Shaping a minibinder against an outer membrane lipoprotein-sorting protein

The binder covered a stretch of beta strands, an adjacent helix and several loops on an outer membrane lipoprotein-sorting protein from Cyclobacteriaceae, a surface that mixes aromatic and charged side chains. Every structure and binding effect described here is a computed prediction, not a measurement.

Target sequence: MKLSAFFSILLLMISSCASDKFSMELTGQELIEKSIDYHDPNGNWNSLKATFVLEDSLPAPRSSRSYSFSLDNSQSIMSYKIDGTSYVVHHDSLQVQMGDITLDRALRSRNYYTFLWGLPMKLQDSGTTIETLATMEELDGKDYHVVRVPYEKDVWYFYLEPETYRMAAYKFYQDEPNQKGEIIYLKGMAEFEGMKIPANRSWYRTEKPEFLGTDKLIRVEPLRN

Starting binder, 63 residues: MDLSDFSNDELYELERELFEYLMQFPNKEEVEEALGPEEFEEVFKIYDEFFEKFGGFGLFYLF

Predicted starting complex, target first:
């Protein structure tokens, strides 16, 4: 009886290790591919022609702002519009339509929006390192597959739902040894041409849950010519 | 200021402090009124340099 209770405890420990192994049965690359299959089952990202209409909320005393950006990914064109500012980036060229912006800021804005709103598809970009060994981590009382993706300037972690591989959050560390960076919670879903696009994005600092703001996708619509 | 002299930990904390300072103002014009044109230009050179090196959500969306 005492020996069989000890054996049962050992079996539970082995089952716990098997849970970790289940998380590790798929490589980080395979997990990202499944997440891409969830979010872009038709492979439409590389030819996307759409306008994203957004509303942000910043911490007080800032007001909400309405803005939009458009992508024509087949031509590498991004346009941006907020109040008195409007511009277009084509590859590395800038055309200012209204207001003032520098080339460097316009390119950074293009890279930022294309990357963030193109996740997880942007993880297939050439030169992306996806760590082979994935883990499981609890976030807000739920377990996720976690895939580490190190870049030159920061290190990213993608939280994928266990059965659907839906992207539920991502985190980046600007200082990984001290776990300093930002975490972004993804909620809601918009659908556009079969793509499933997380609509509500809330940003927090990692080491203290300091709220940094929210981006809300109001709608996605076909690009007007 | 040359941000290349700082560790990532120091840069993270400086960026957080800059965010907390700038976010108390509703817009860029009120920052300029508070600082005057010389300090305003210096602060926004640092702000733009943080865009180039870090690109954190907070500073990116302030202006």
């Amino acid at each position: 009886m005492k020996l069989s209770a000890f054996f049962s405890i050992l079996l539970l420990m082995i089952s716990s290790c098997a849970s970790d192994k289940f998380s590790m049965e798929l490589t980080g690359q395979e997990l990202i591919e499944k997440s891409i299959d969830y979010h872009d089952p038709n492979g439409n990202w590389n030819s996307l022609k759409a306008t994203f209409v957004l509303e942000d909320s910043l911490p007080a005393p800032r007001s909400s702002r309405s803005y939009s950006f458009s992508l024509d990914n087949s031509q590498s064109i991004m346009s941006y519009k907020i109040d008195g500012t409007s511009y277009v980036v084509h590859h590395d060229s800038l055309q200012v339509q209204m207001g003032d912006i520098t080339l460097d800021r316009a390119l950074r804005s293009r890279n930022y929006y294309t990357f963030l709103w193109g996740l997880p598809m942007k993880l297939q970009d050439s030169g992306t390192t996806i760590e082979t060994l994935a883990t499981m981590e609890e976030l807000d009382g739920k377990d996720y597959h976690v895939v580490r993706v190190p870049y030159e300037k920061d290190v990213w972690y993608f939280y994928l739902e266990p059965e659907t591989y839906r992207m539920a959050a991502y985190k980046f560390y600007q200082d990984e040894p001290n776990q300093k960076g930002e975490i972004i919670y993804l909620k809601g879903m918009a659908e556009f041409e079969g793509m499933k696009i997380p609509a509500n994005r809330s940003w927090y600092r990692t080491e203290k849950p300091e709220f940094l703001g929210t981006d809300k996708l109001i709608r996605v619509e076909p690009l007007r010519n | 200021m040359d941000l290349s002299d700082f560790s990532n930990d120091e840069l993270y904390e400086l960026e957080r402090e800059l965010f907390e300072y700038l976010m108390q103002f509703p817009n860029k014009e009120e920052v300029e009124e508070a600082l005057g044109p010389e300090e305003f230009e210096e602060v926004f050179k640092i702000y733009d340099e943080f865009f180039e090196k870090f690109g954190g959500f907070g500073l990116f969306y302030l202006f």

The first variant put glutamate in place of the binder's Asp9, tyrosine in place of Glu15 and aspartate in place of Phe63. Much weaker binding was computed. Asp9 and Glu15 had formed salt bridges with the target's Lys180 and Arg205, while Phe63 had made little contact. The variant could not be placed reliably, so the cause remained open.

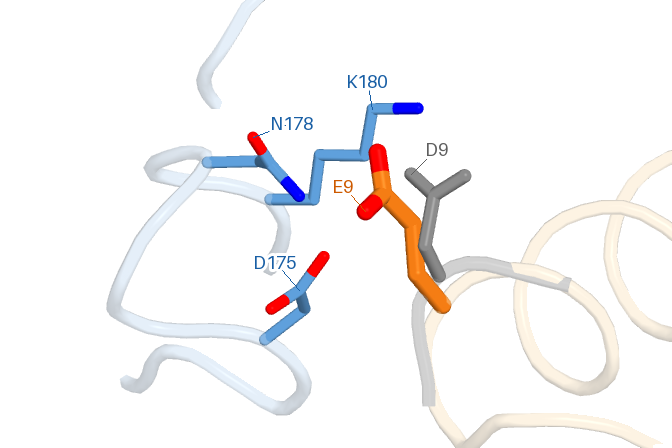
Glutamate in place of Asp9, laid onto the earlier pose near the target's Asp175 and Lys180, with the old side chain gray, the new one orange and target residues blue. Throughout, dashed lines are the polar contacts of just the one model drawn; the text counts only contacts that most of the models share.

Serine in place of the binder's Gly58 was a predicted improvement. Glycine had only grazed the target's Glu182, whereas serine hydrogen-bonded to it, plausibly anchoring the fourth helix. Neighbouring contacts also shifted, with binder Leu59 taking over from Phe57 against the target's Trp203, Leu212 and Gly213. This became the working design.

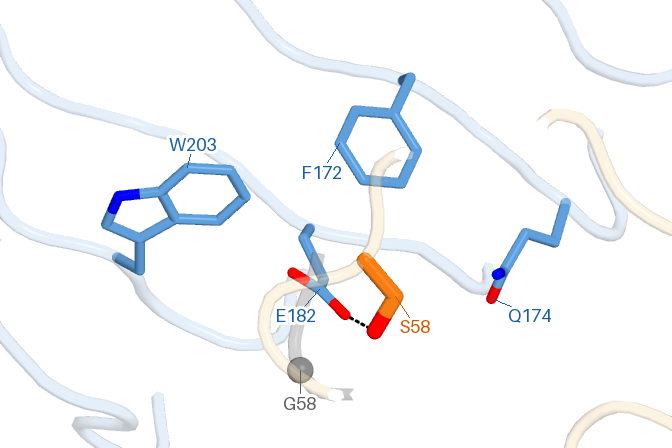
Serine in place of Gly58 near the target's Glu182 and Trp203, with the earlier binder laid onto the variant's pose.

With glycine in place of the binder's Phe57, glutamine in place of Leu59 and glutamate in place of Tyr61, predicted affinity fell below the working design's. Glycine gave up an aromatic cluster that included the target's Trp156 and Phe172, and glutamate lost tyrosine's hydrogen bonds to target Ser109. Glutamine left the patch around target Trp203, perhaps being too polar for it, though no edit was tested alone.

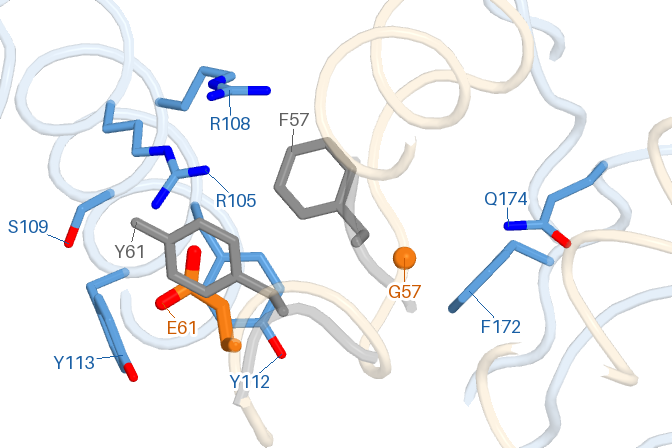
Glutamate in place of Tyr61 and glycine in place of Phe57, near the target's Ser109, Tyr112 and Phe172.

Methionine in place of the binder's Arg16, asparagine in place of Phe44, histidine in place of Asp48 and isoleucine in place of Leu62 greatly diminished predicted binding. No dependable pose emerged. Arg16 had lain against the target's Arg205, Phe44 against its Arg105, and Leu62 had made a backbone hydrogen bond to its Arg65. Asp48 had paired with both target Arg105 and Arg108, so removing that acid may have been costly.

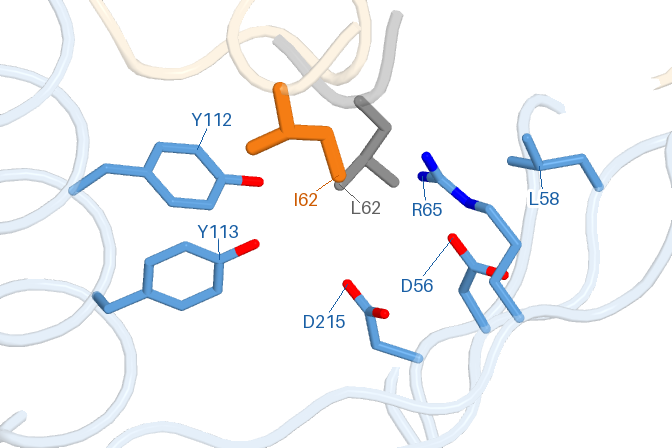
Isoleucine in place of Leu62, near the target's Leu58, Arg65 and Tyr113.

Bearing tryptophan in place of each of Asp9, Glu13 and Met23, and histidine in place of Tyr12, the binder was expected to bind far less strongly. Its position was again uncertain. The edits removed both acids paired with the target's Lys180, the tyrosine hydrogen-bonded to its Arg205 and Glu207, and the methionine against its Leu58 and Arg62. Lost charge pairing and added bulk were both plausible causes.

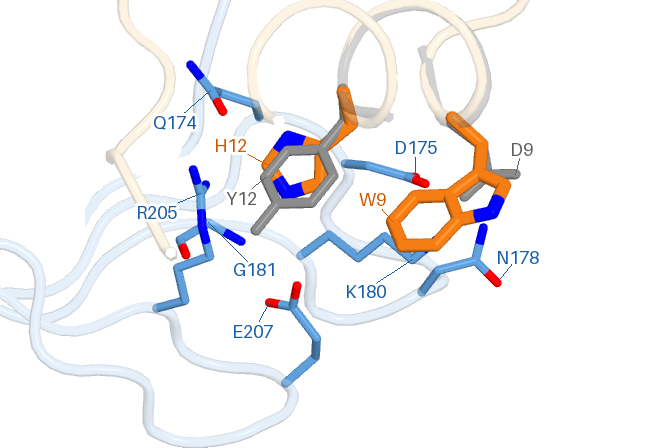
Histidine in place of Tyr12 and tryptophan in place of Asp9, laid onto the earlier pose near the target's Lys180, Arg205 and Glu207.

With valine in place of Phe51, aspartate in place of Glu52 and glutamate in place of Gly56, the binder appeared in the model to bind less tightly. Valine still touched the target's Arg108, aspartate kept a backbone hydrogen bond to its Lys153, and glutamate gained contact with its Tyr112. These contacts did not explain the decline, although hydrogen bonds to target Arg205 and Glu182 disappeared elsewhere.

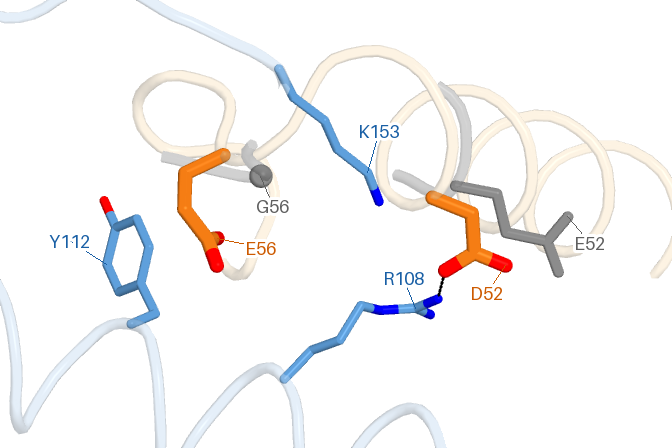
Glutamate in place of Gly56 and aspartate in place of Glu52, near the target's Arg108, Tyr112 and Lys153.

For aspartate in place of the binder's Glu13 and Glu52, together with lysine in place of Tyr61, tighter binding was computed. Asp13 kept the salt bridge to the target's Lys180, and Asp52 added one to its Arg108. Lys61 left target Ser109 to pair with target Asp56 and Asp215 and hydrogen-bond to the target's Tyr67 and Tyr113. Those acids would suit lysine better than the glutamate tried earlier, though the credit could not be divided. All three edits were carried forward.

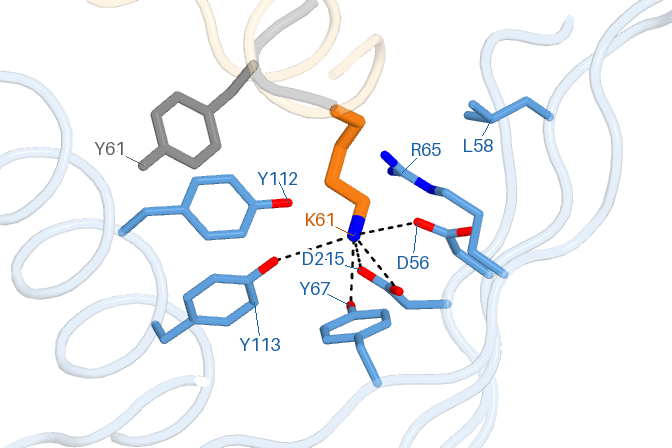
Lysine in place of Tyr61, near the target's Asp56, Tyr67, Tyr113 and Asp215.

Tyrosine in place of the binder's Phe19 was predicted to be roughly neutral. Either ring rested on the target's Leu212, and the added hydroxyl found no partner. The working design kept phenylalanine.

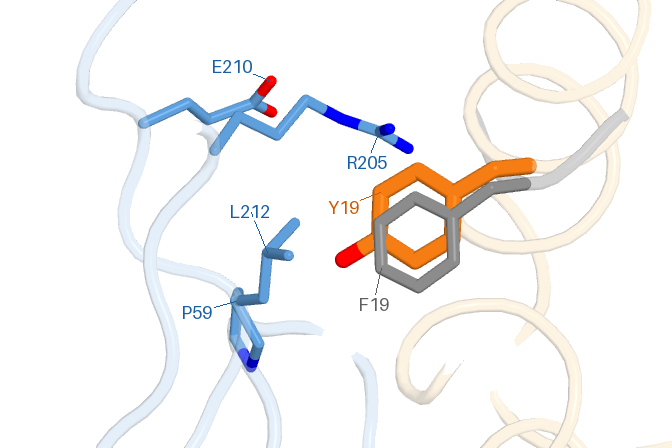
Tyrosine in place of Phe19, near the target's Pro59 and Leu212.

With tyrosine in place of the binder's Phe25, glycine in place of Phe57 and methionine in place of Ser58, predicted affinity increased. Tyr25 lost a backbone hydrogen bond to the target's Arg62, and Gly57 traded aromatic packing for one to target Tyr112. Met58 gave up serine's side-chain bond to target Glu182 but kept the backbone bond, and spread across the target's Leu58, Trp203, Leu212 and Gly213. Gly57 had also appeared in a weaker variant, so filling this hydrophobic patch may have made the difference. This became the working design.

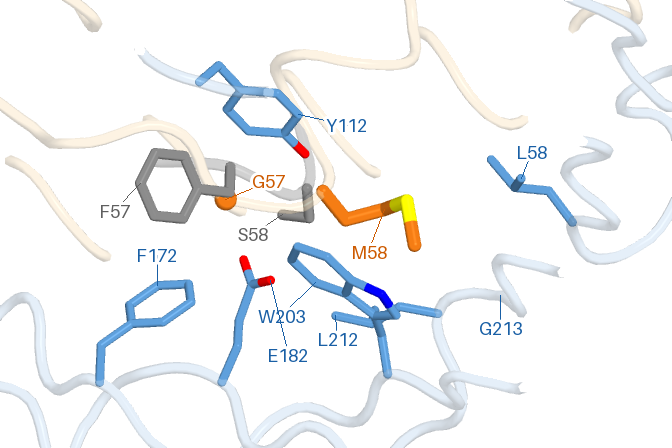
Methionine in place of Ser58 and glycine in place of Phe57, near the target's Tyr112, Trp203 and Leu212.

Lysine in place of the binder's Asn8, tyrosine in place of Phe19, arginine in place of Phe44 and isoleucine in place of Phe54 enhanced predicted binding. Lys8 moved from the target's Asp175 to hydrogen-bond with the backbone of its Glu152 and Lys153. Tyr19 now bonded to the backbone of target Leu212, and Ile54 added a backbone bond to target Gln174. Arg44 lay against target Arg105 despite their shared charge, perhaps offset by a new salt bridge from binder Glu41. All four edits were kept.

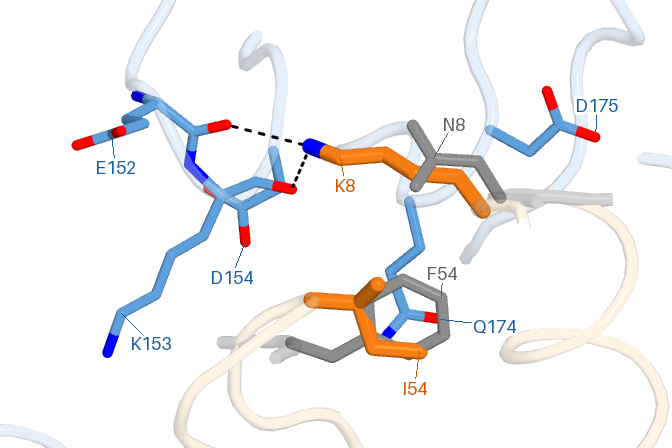
Lysine in place of Asn8 and isoleucine in place of Phe54, near the target's Glu152, Lys153 and Gln174.

Bearing glutamate in place of Asp13, glycine in place of Glu15 and tryptophan in place of Phe60, the binder was predicted to bind far less strongly. Glu13 still paired with the target's Lys180 but sat near its like-charged Glu207. Gly15 lost the hydrogen bond to target Gln174, and glycine can also loosen a helix. Trp60 shifted from target Tyr113 toward Arg105, suggesting a poorer fit for the larger ring.

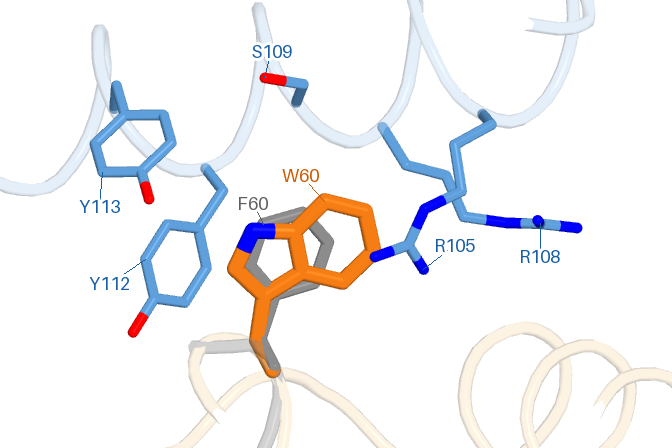
Tryptophan in place of Phe60, near the target's Arg105, Tyr112 and Tyr113.

With leucine in place of Lys8, tryptophan in place of Arg16 and arginine in place of Lys45, the binder appeared to hold the modelled target less tightly. Leu8 could not reproduce lysine's hydrogen bonds, and Trp16 gained packing but lost the salt bridge to the target's Glu207. Binder position 45 stayed peripheral. Polar partners probably mattered more here than added hydrophobic surface.

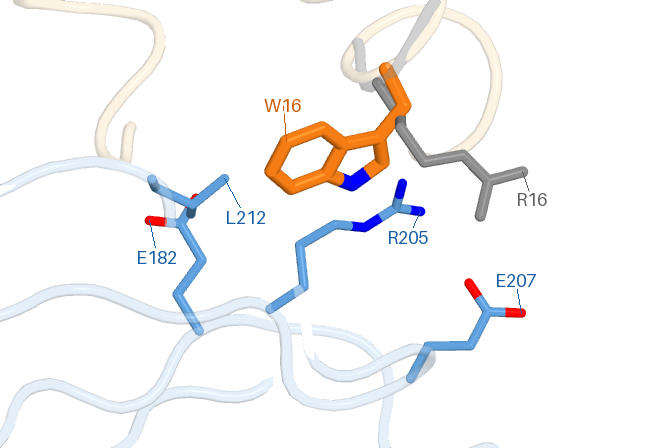
Tryptophan in place of Arg16, near the target's Arg205, Glu207 and Leu212.

Much weaker binding was computed for serine in place of the binder's Asp13, tyrosine in place of Arg16, valine in place of Arg44 and phenylalanine in place of Gly57. Salt bridges to the target's Lys180 and Glu207 vanished, and Val44 scarcely reached its Arg105. Phe57 returned to the cluster around target Trp156 and Phe172, but that packing evidently did not compensate.

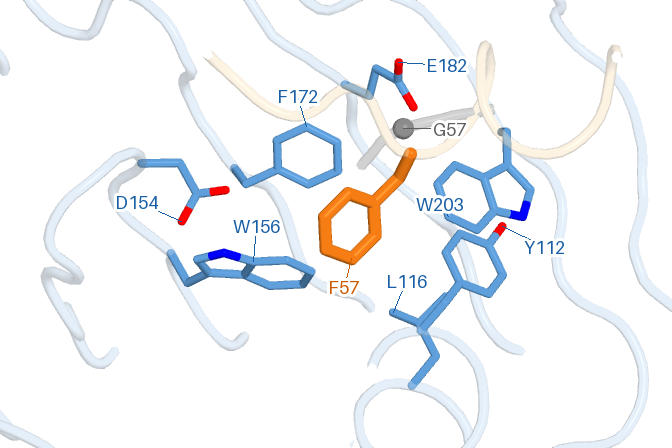
Phenylalanine in place of Gly57, near the target's Tyr112, Trp156 and Phe172.

Alanine in place of the binder's Leu22, tyrosine in place of Met23 and isoleucine in place of Leu62 made for a large predicted setback. Ala22 and Ile62 kept their contacts with the target's Arg62, while Tyr23 exchanged packing on target Leu58 for a hydrogen bond to the backbone of target Leu212. These modest changes did not explain so large a drop, though distant bonds from binder Lys8 and Glu41 were also lost.

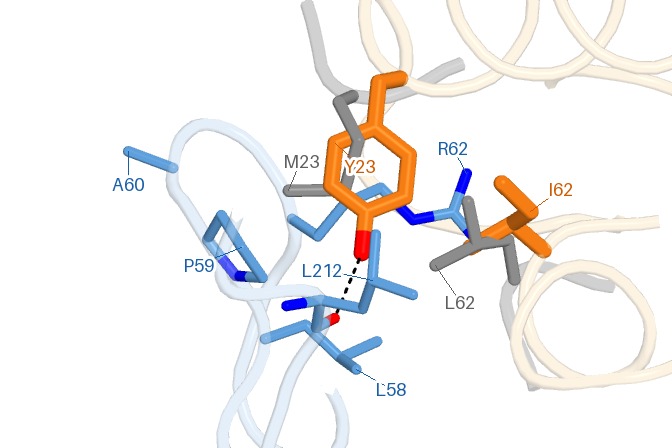
Tyrosine in place of Met23 and isoleucine in place of Leu62, near the target's Leu58, Arg62 and Leu212.

With phenylalanine in place of the binder's Tyr12, tyrosine in place of Gly57 and leucine in place of Phe60, predicted affinity decreased sharply. Lacking a hydroxyl, Phe12 lost the hydrogen bond to the target's Arg205, and Leu60 no longer reached its Ser109 or Tyr113. Tyr57 lay against target Trp156 and Phe172, but again a ring there did not rescue the variant.

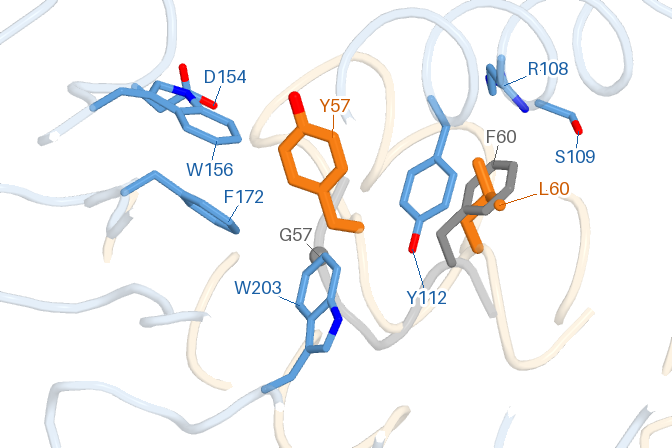
Tyrosine in place of Gly57 and leucine in place of Phe60, near the target's Tyr112, Trp156 and Phe172.

The best design overall was the variant that introduced Lys8, Tyr19, Arg44 and Ile54, retaining Asp13, Tyr25, Asp52, Gly57, Met58 and Lys61 from earlier variants. It had a confidently modelled interface and was predicted to bind far better than the starting binder.

Final binder: MDLSDFSKDELYDLERELYEYLMQYPNKEEVEEALGPEEFEEVRKIYDEFFDKIGGGMLFKLF

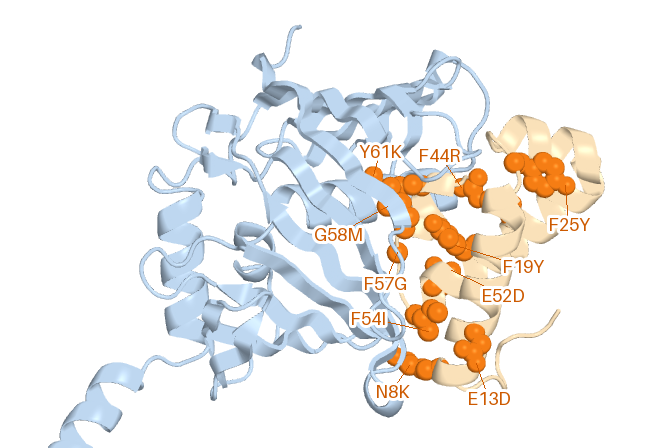
The final complex, with the target pale blue, the binder pale orange and side chains that differ from the start as orange spheres.

For this target, the predictions favored hydrophobic packing flanked by matched charges, though most of the evidence came from grouped edits. In and just before the binder's fourth helix, they favored Gly57, Met58 on the target's Trp203 and Leu212, Phe60 against its Tyr112 and Tyr113, and Lys61 between its Asp56 and Asp215. In the first helix, they favored Lys8 and Tyr12 as hydrogen-bond donors, acids at 9 and 13 for target Lys180, Arg16 for target Glu207, and a ring at 19 on target Leu212. In the third, they favored acids at 41, 48 and 52 facing the target's Arg105 and Arg108. They weighed against variants that traded these polar partners for bulk, resized binder Phe60, put a large ring at binder position 23, or left the target's Trp203 patch without a hydrophobic side chain.